The target is a nuclear transport factor 2 family protein from Mycobacteriales, possibly a single domain of it.

Target sequence: MTTYTSPADAATFAADVEAITNESRVDDLLALFAADAVAEWIMDGAYDKHEGIDAIRAASIELVSVCSELGLHVRKTVQCADAENVVLTWTGGFGGAQNQFGTEIWTLRDGLVVRQQMYSYLDVRHSDSPLASVRLLGVAPKVIASLVKYRWRNGTLRK

Starting binder: MTLEELEFIVEERIERNDEFAERILEFARKLGGDSPEFRAQVERQAELFRDFLEDLLEEIRRSR

Predicted structure:
Amino acid sequence: MTTYTSPADAATFAADVEAITNESRVDDLLALFAADAVAEWIMDGAYDKHEGIDAIRAASIELVSVCSELGLHVRKTVQCADAENVVLTWTGGFGGAQNQFGTEIWTLRDGLVVRQQMYSYLDVRHSDSPLASVRLLGVAPKVIASLVKYRWRNGTLRK
Amino acid sequence: MTLEELEFIVEERIERNDEFAERILEFARKLGGDSPEFRAQVERQAELFRDFLEDLLEEIRRSR
């Protein structure tokens, strides 16, 4: 069991997350998260927020499955870190391509991730894989419909 | 879902993308990790997302 408590641990954390990603180790990924963790994902403009381990599990299983089928391979590098936070950048792509990149912010408390933020460019607009585009749209519409309903009920106009 | 509802949602995502990029850069600056190279990467990513969403928004508006 690895404890991530310092900037030197950030490099170990990055290597572990890289390996978990490239080897599609979804159970090891989920083991990183606290039960009350929150994950925010922006992927090619789609926004999803997952509150709590049950939501993160469901979303992570789907994402890892798609990325595994498409042959995702990435290299993750520490951009900066402090005692509780690691900011990673990554590059890579599907099937040996090098057209994808992103930024991830991981916030840890007591050795577990309590907040993860992903800002990922998967290049679905120029992708040769229509499946990735369809899966992105399929996930987003339900979340989008819920956000529109919430805003109507609360009357906010800042959008 | 109607095209009008989708148009509204895409407009919201454009605003959220800009806000999220700013949050990332501010977060990194507080940790002492803000660099010209990192800022350029995040700004490029935000530009690519905005271009994609604006293209989608144009297609929606043309279809209404």
């Amino acid at each position: 069991m690895t404890t991530y408590t310092s900037p030197a641990d950030a490099a170990t954390f990055a290597a572990d997350v890289e390996a978990i990603t490239n080897e599609s180790r979804v159970d090891d990924l989920l083991a990183l998260f606290a039960a009350d963790a929150v994950a925010e994902w922006i992927m090619d403009g789609a926004y999803d927020k997952h509150e709590g381990i049950d939501a993160i599990r469901a979303a992570s299983i789907e994402l890892v499955s798609v990325c595994s089928e498409l042959g995702l391979h990435v290299r993750k590098t520490v951009q900066c870190a402090d005692a509780e936070n690691v900011v990673l950048t990554w590059t890579g792509g599907f099937g040996g391509a090098q057209n994808q990149f992103g930024t991830e912010i991981w916030t840890l408390r007591d050795g577990l991730v309590v907040r993860q933020q992903m800002y990922s460019y998967l290049d679905v607009r120029h992708s040769d894989s229509p499946l990735a585009s369809v899966r992105l749209l399929g996930v987003a519409p339900k979340v989008i419909a819920s956000l529109v309903k919430y805003r109507w009920r609360n009357g906010t106009l800042r959008k | 879902m109607t095209l009008e509802e989708l148009e509204f949602i895409v407009e919201e995502r454009i605003e959220r993308n800009d806000e999220f990029a700013e949050r990332i850069l501010e977060f990194a600056r507080k940790l002492g990790g803000d660099s010209p190279e990192f800022r350029a990467q995040v700004e490029r990513q935000a530009e690519l997302f905005r271009d994609f969403l604006e293209d989608l928004l144009e297609e929606i508006r043309r279809s209404r």

The starting design is a 64-residue minibinder with two helices lying against the target's strands and neighbouring loops. On the first helix, Phe20, Ala21 and Ile24 meet target Tyr119. On the second, Gln41, Gln45 and Leu48 meet target Phe101. All structures and binding outcomes here come from computer prediction, not measurement.

Each trial edits the parent, the best binder so far, and an edit carries forward only when its variant becomes the new parent.

Trial 1. What does leucine in place of Ala46, on the second helix, do?

Prediction: The modelled interaction gets weaker. Alanine only grazes target Tyr119, and with leucine the binder has no reliable placement. There may be too little room for a larger side chain.

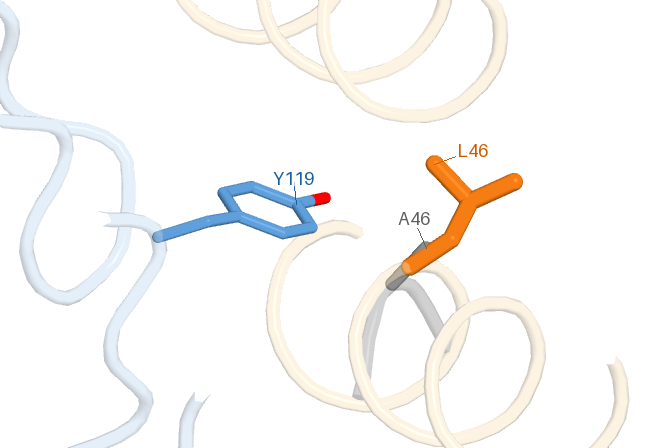
Leucine in place of Ala46 near target Tyr119, with the old side chain gray, the new one orange and target residues blue. The close-ups each come from a single predicted structure, whose polar contacts are dashed; a bond that most other predictions lack is treated as absent in the text.

Trial 2. How does the binder fare with glutamine in place of Arg16 and leucine in place of Phe38?

Prediction: Binding is expected to stay about the same. Glutamine on the first helix keeps arginine's contact with target Tyr47. On the second, phenylalanine rests against target Gln79, Thr89 and Thr103, which the smaller leucine only brushes. Small gains elsewhere may compensate.

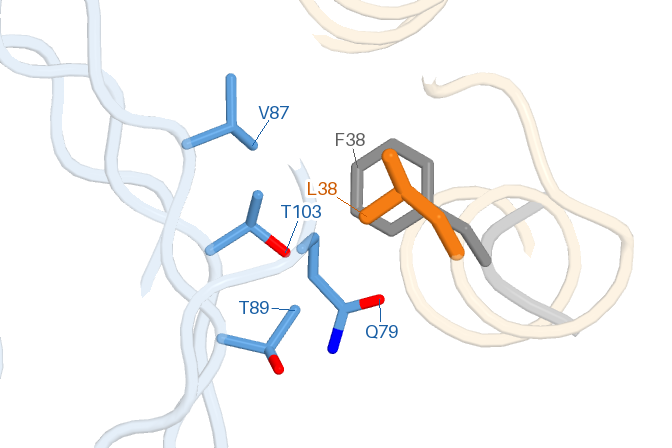
Leucine in place of Phe38, with target Gln79, Val87, Thr89 and Thr103.

Trial 3. What about phenylalanine in place of Leu31, late in the first helix?

Prediction: This edit is expected to hurt. Leucine nestles against target Cys80, Ala81 and Asp82, whereas the variant finds no dependable pose. A rigid ring may be too bulky here.

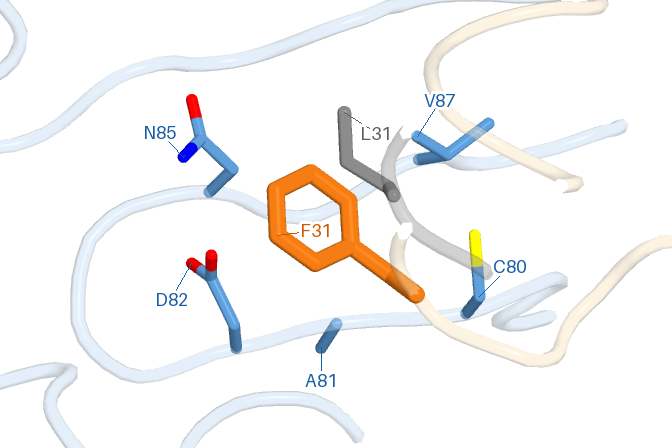
Phenylalanine in place of Leu31, with target Cys80, Ala81 and Asp82.

Trial 4. What follows from proline in place of Arg23 and tyrosine in place of Phe27?

Prediction: The pair is predicted to weaken binding. In the parent, Arg23 forms a salt bridge with target Glu40, and Phe27 covers target Asn85, Val87 and Ile105. The variant's position is uncertain. Proline could disrupt the first helix, or tyrosine's hydroxyl could suit this largely greasy patch poorly.

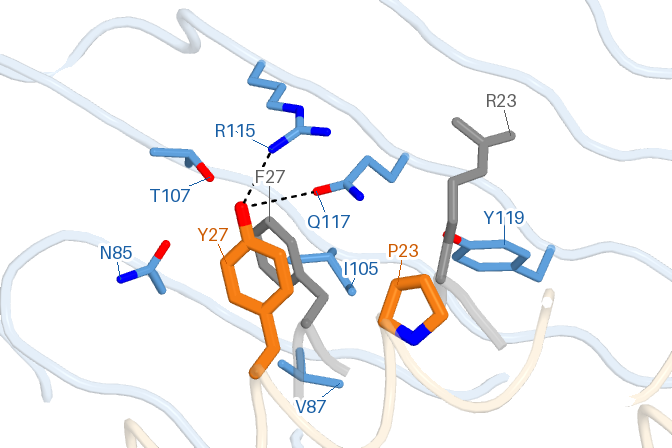
Proline in place of Arg23 and tyrosine in place of Phe27, with target Val87, Ile105 and Arg115.

Trial 5. What happens with methionine in place of Phe38 and tryptophan in place of Phe52?

Prediction: The modelled interaction hardly changes. Methionine keeps target Gln79 and Thr89 and trades Thr103 for Val87. Tryptophan retains phenylalanine's contact with target Arg125 and also reaches Asp44 and Leu137, but this wider coverage by the second helix brings no net gain.

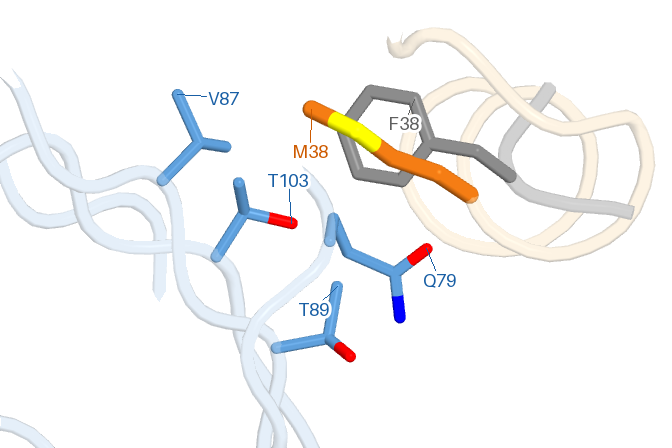
Methionine in place of Phe38, with target Gln79, Val87, Thr89 and Thr103.

Trial 6. How do arginine in place of Gln41 and aspartate in place of Phe49 affect binding?

Prediction: The modelled interaction gets much stronger, and this variant becomes the parent. Glutamine touches only target Phe101, while the longer arginine adds Thr89 and hydrogen bonds to the backbone of target Trp90 and Gly102. Aspartate gives up phenylalanine's contacts with target Ile42 and Tyr119 through Tyr121, but hydrogen bonds to the target's Gly45 backbone, despite the like charge of Asp44 beside it. These bonds may anchor the second helix, though neither edit can be credited alone.

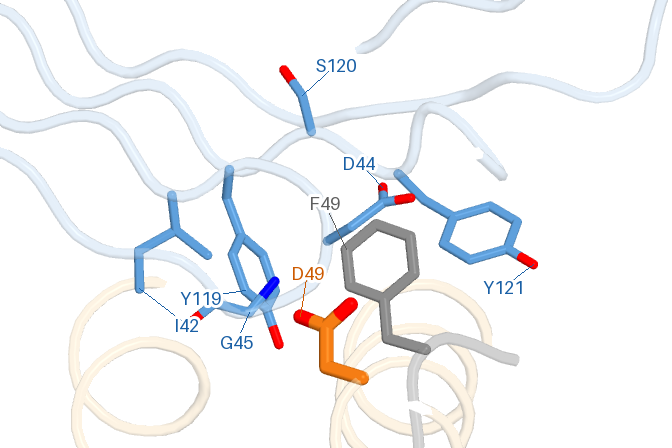
Aspartate in place of Phe49, with target Ile42, Asp44, Gly45 and Tyr119.

Trial 7. What does methionine in place of Phe20, on the first helix, change?

Prediction: It is expected to hurt. The ring spans target Glu40, Ile42, Gln117 and Tyr119, and methionine keeps only Ile42 and Tyr119. Binder Arg13 also loses its hydrogen bond to target Gly45. In this parent, the slimmer side chain seems to fill the site less well.

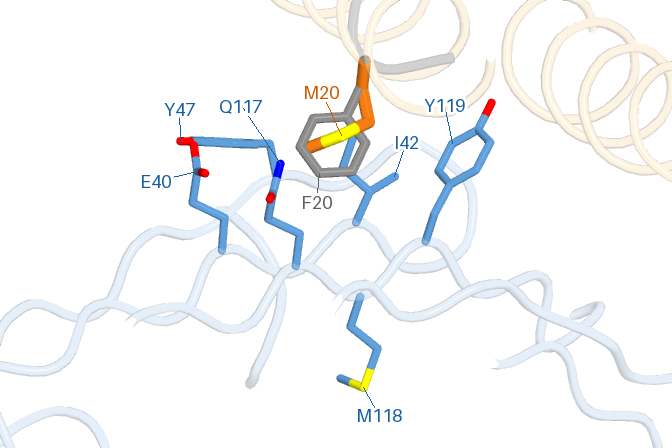
Methionine in place of Phe20, with target Glu40, Ile42, Gln117 and Tyr119.

Trial 8. What comes of alanine in place of Leu48 and serine in place of Glu59?

Prediction: Together they are predicted to weaken binding sharply. Leucine lies against target Phe101 and Tyr121, while alanine scarcely reaches Tyr121. Farther along the second helix, serine loses glutamate's contact with target Arg151. Lost hydrophobic packing is a plausible cause, but the edits are not separated.

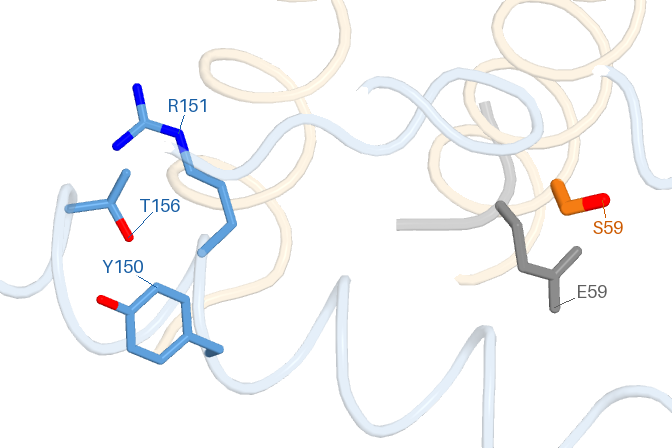
Serine in place of Glu59, with target Tyr150, Arg151 and Thr156.

Trial 9. How does the design respond to threonine in place of Arg41 and glutamate in place of Asp55?

Prediction: The modelled interaction gets weaker. Threonine keeps target Phe101 but loses Thr89 and both of arginine's hydrogen bonds to the target backbone, probably because it is too short. Glutamate drops aspartate's salt bridge with target Arg125. Either loss on the second helix could matter.

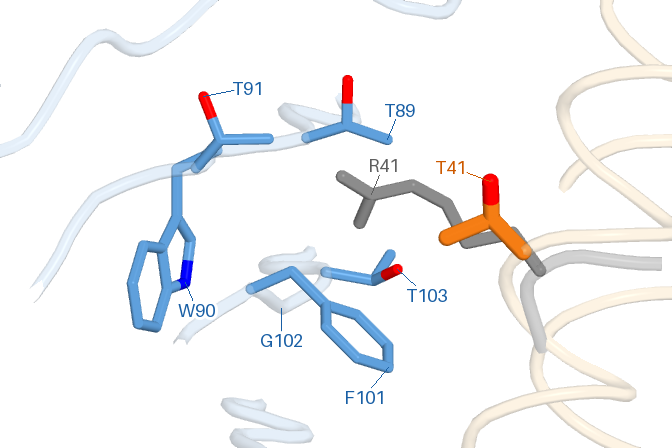
Threonine in place of Arg41, with target Thr89, Trp90, Phe101 and Gly102.

Trial 10. What about glutamine in place of Arg23 and asparagine in place of Gln45?

Prediction: Little change in binding is expected. Position 23 loses its salt bridge with target Glu40, but also a possible repulsion from target Arg115. The shorter asparagine still touches target Phe101 and Tyr119, without glutamine's backbone hydrogen bonds. The contacts do not explain why that costs so little.

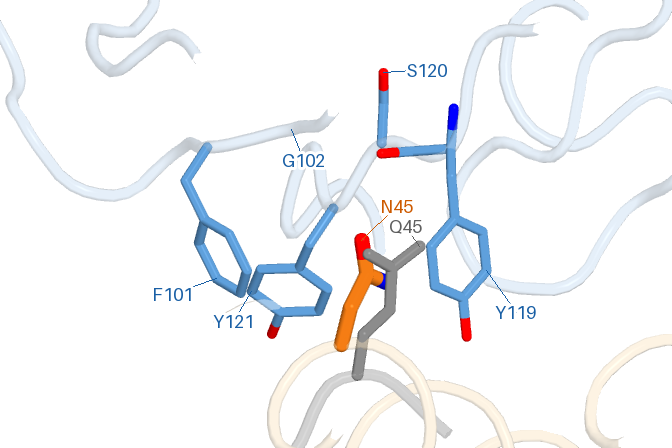
Asparagine in place of Gln45, with target Phe101, Tyr119, Ser120 and Tyr121.

Trial 11. What is the effect of glutamate in place of Arg13 and tryptophan in place of Leu48?

Prediction: These edits are expected to hurt. Arginine touches target Tyr47 and hydrogen bonds to the Gly45 backbone, whereas glutamate bonds to the Tyr47 backbone. Tryptophan meets the same two target rings as leucine, and binder Asp55 loses its salt bridge. Charge reversal or added bulk could be responsible.

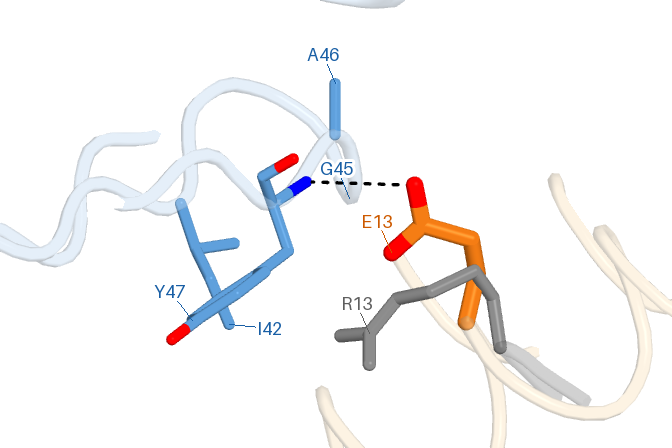
Glutamate in place of Arg13, with target Gly45, Ala46 and Tyr47.

Trial 12. What does tryptophan in place of Arg13, on the first helix, do?

Prediction: The edit is predicted to strengthen binding, and it joins Arg41 and Asp49 in the new parent. Tryptophan lies against target Ala46 and Tyr47 and hydrogen bonds to the Tyr47 backbone, while binder Asn17 takes over the bond to target Gly45. Glutamate also bonds to Tyr47, so the ring's broad packing is the likelier advantage.

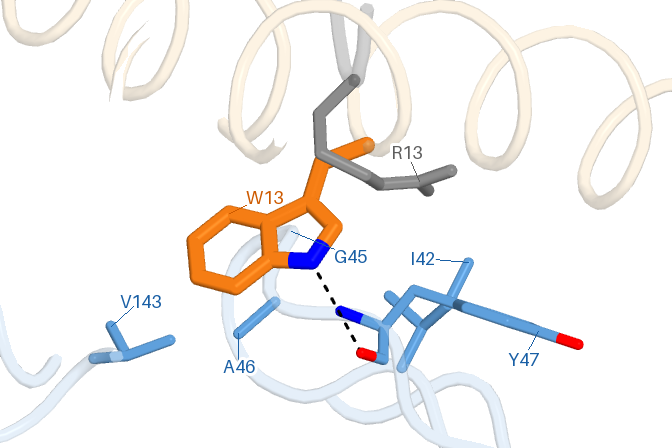
Tryptophan in place of Arg13, with target Gly45, Ala46 and Tyr47.

Trial 13. What results from methionine in place of both Phe20 and Gln45?

Prediction: The modelled interaction stays about level. Met20 loses target Glu40 but this time keeps Gln117. Met45 preserves glutamine's packing and adds target Gly102, though it lacks the hydrogen bond to target Ser120. Position 45 apparently need not be polar.

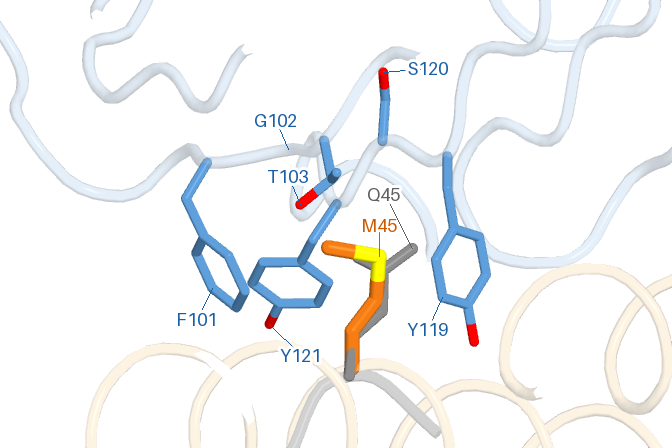
Methionine in place of Gln45, with target Phe101, Gly102, Tyr119 and Ser120.

Trial 14. How about serine in place of Leu6, early in the first helix?

Prediction: It is expected neither to help nor to hurt. Leucine leans on target Ser146, and serine hydrogen bonds to it instead, apparently an even exchange.

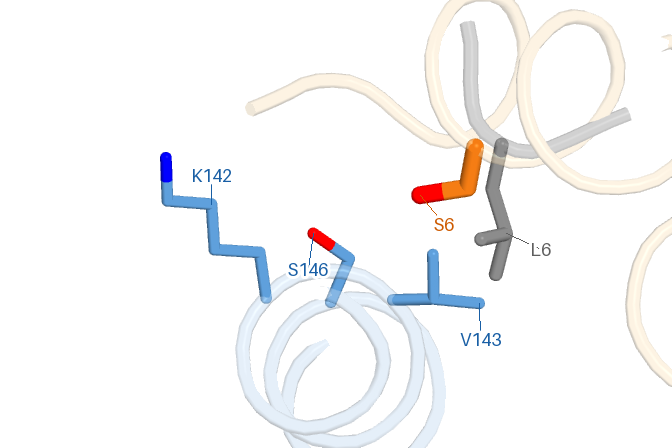
Serine in place of Leu6, with target Lys142, Val143 and Ser146.

Trial 15. What happens with glutamate in place of Asp55 and aspartate in place of Glu59?

Prediction: Predicted binding is much as before. Both edits preserve the negative charge. In this parent, glutamate keeps the salt bridge with target Arg125, and neither acid at position 59 makes lasting contact.

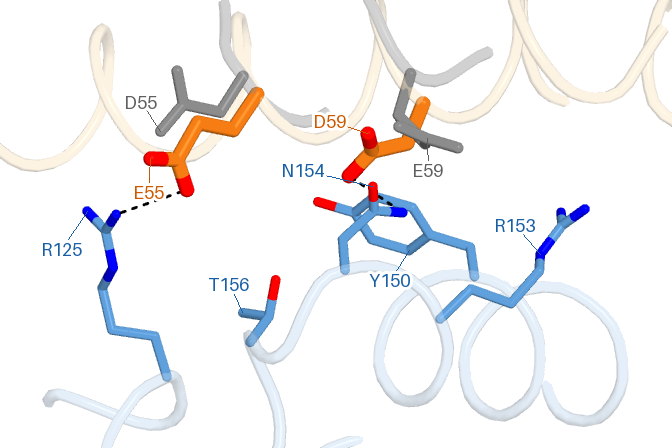
Glutamate in place of Asp55 and aspartate in place of Glu59, with target Arg125, Tyr150 and Arg153.

Trial 16. What do lysine in place of Ile24 and isoleucine in place of Phe52 do?

Prediction: The modelled interaction gets far weaker. In the parent, Ile24 sits against target Thr103 and Tyr119, and Phe52 against target Arg125. The variant cannot be placed with confidence. Burying lysine's charge is a likely penalty, although losing the ring may contribute.

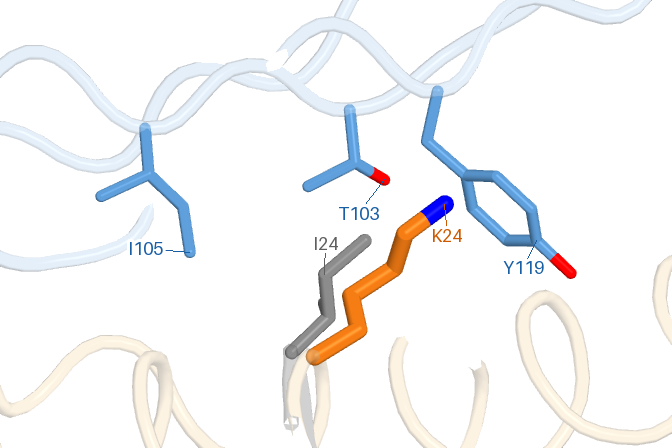
Lysine in place of Ile24, with the variant overlaid on the parent's pose beside target Thr103, Ile105 and Tyr119.

Trial 17. How does the binder fare with methionine in place of Phe20 and leucine in place of Phe27?

Prediction: The pair is expected to help, and both edits are kept. Methionine holds target Ile42, Gln117 and Tyr119 but loses Glu40, while leucine keeps phenylalanine's partners, target Asn85, Val87 and Ile105. Binder Ile24 gains target Ile105, and Asp49 replaces Asp55 in the salt bridge to target Arg125. Smaller side chains may let the first helix settle better. Still, Met20 brings no gain in its other trials, and Leu27 is never tested alone.

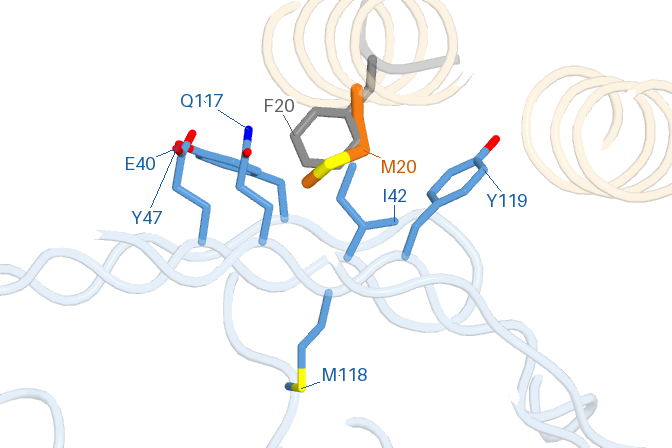
Methionine in place of Phe20, with target Glu40, Ile42, Gln117 and Tyr119.

This variant is the best overall, carrying Trp13, Met20, Leu27, Arg41 and Asp49. Its interface is confidently modelled, and its predicted binding is much stronger than the starting design's.

Final binder: MTLEELEFIVEEWIERNDEMAERILELARKLGGDSPEFRARVERQAELDRDFLEDLLEEIRRSR

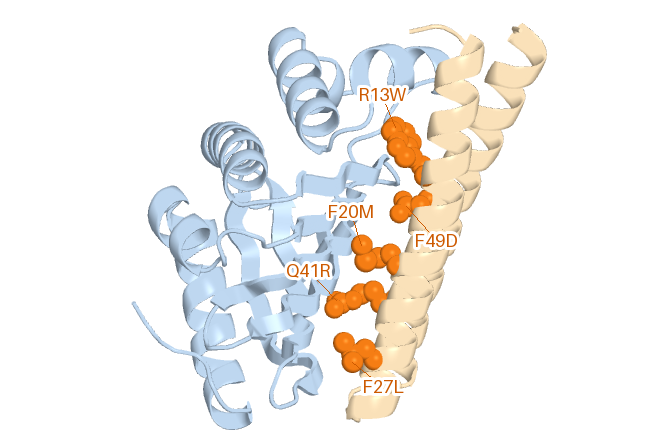
The final complex, with the target pale blue, the binder pale orange and side chains that differ from the start as orange spheres.

For this target, the predictions favor a hydrophobic face on the first helix: tryptophan at 13 against target Ala46 and Tyr47, methionine at 20 paired with leucine at 27, and Ile24 and Leu31 along the target's strands. On the second helix, they favor a long arginine at 41 near target Thr89 and Phe101, together with aspartate at 49 beside target Gly45 and Arg125. They also support keeping alanine at 46, leucine at 48 against target Tyr121, and an aromatic ring at 52. Positions 6, 16, 38 and 45 appear more tolerant.

The predictions argue against extra bulk at 31 and 46. Less certainly, since these edits come in pairs, they discourage proline at 23, a charge at 24, a short side chain at 41, and either alanine or tryptophan at 48.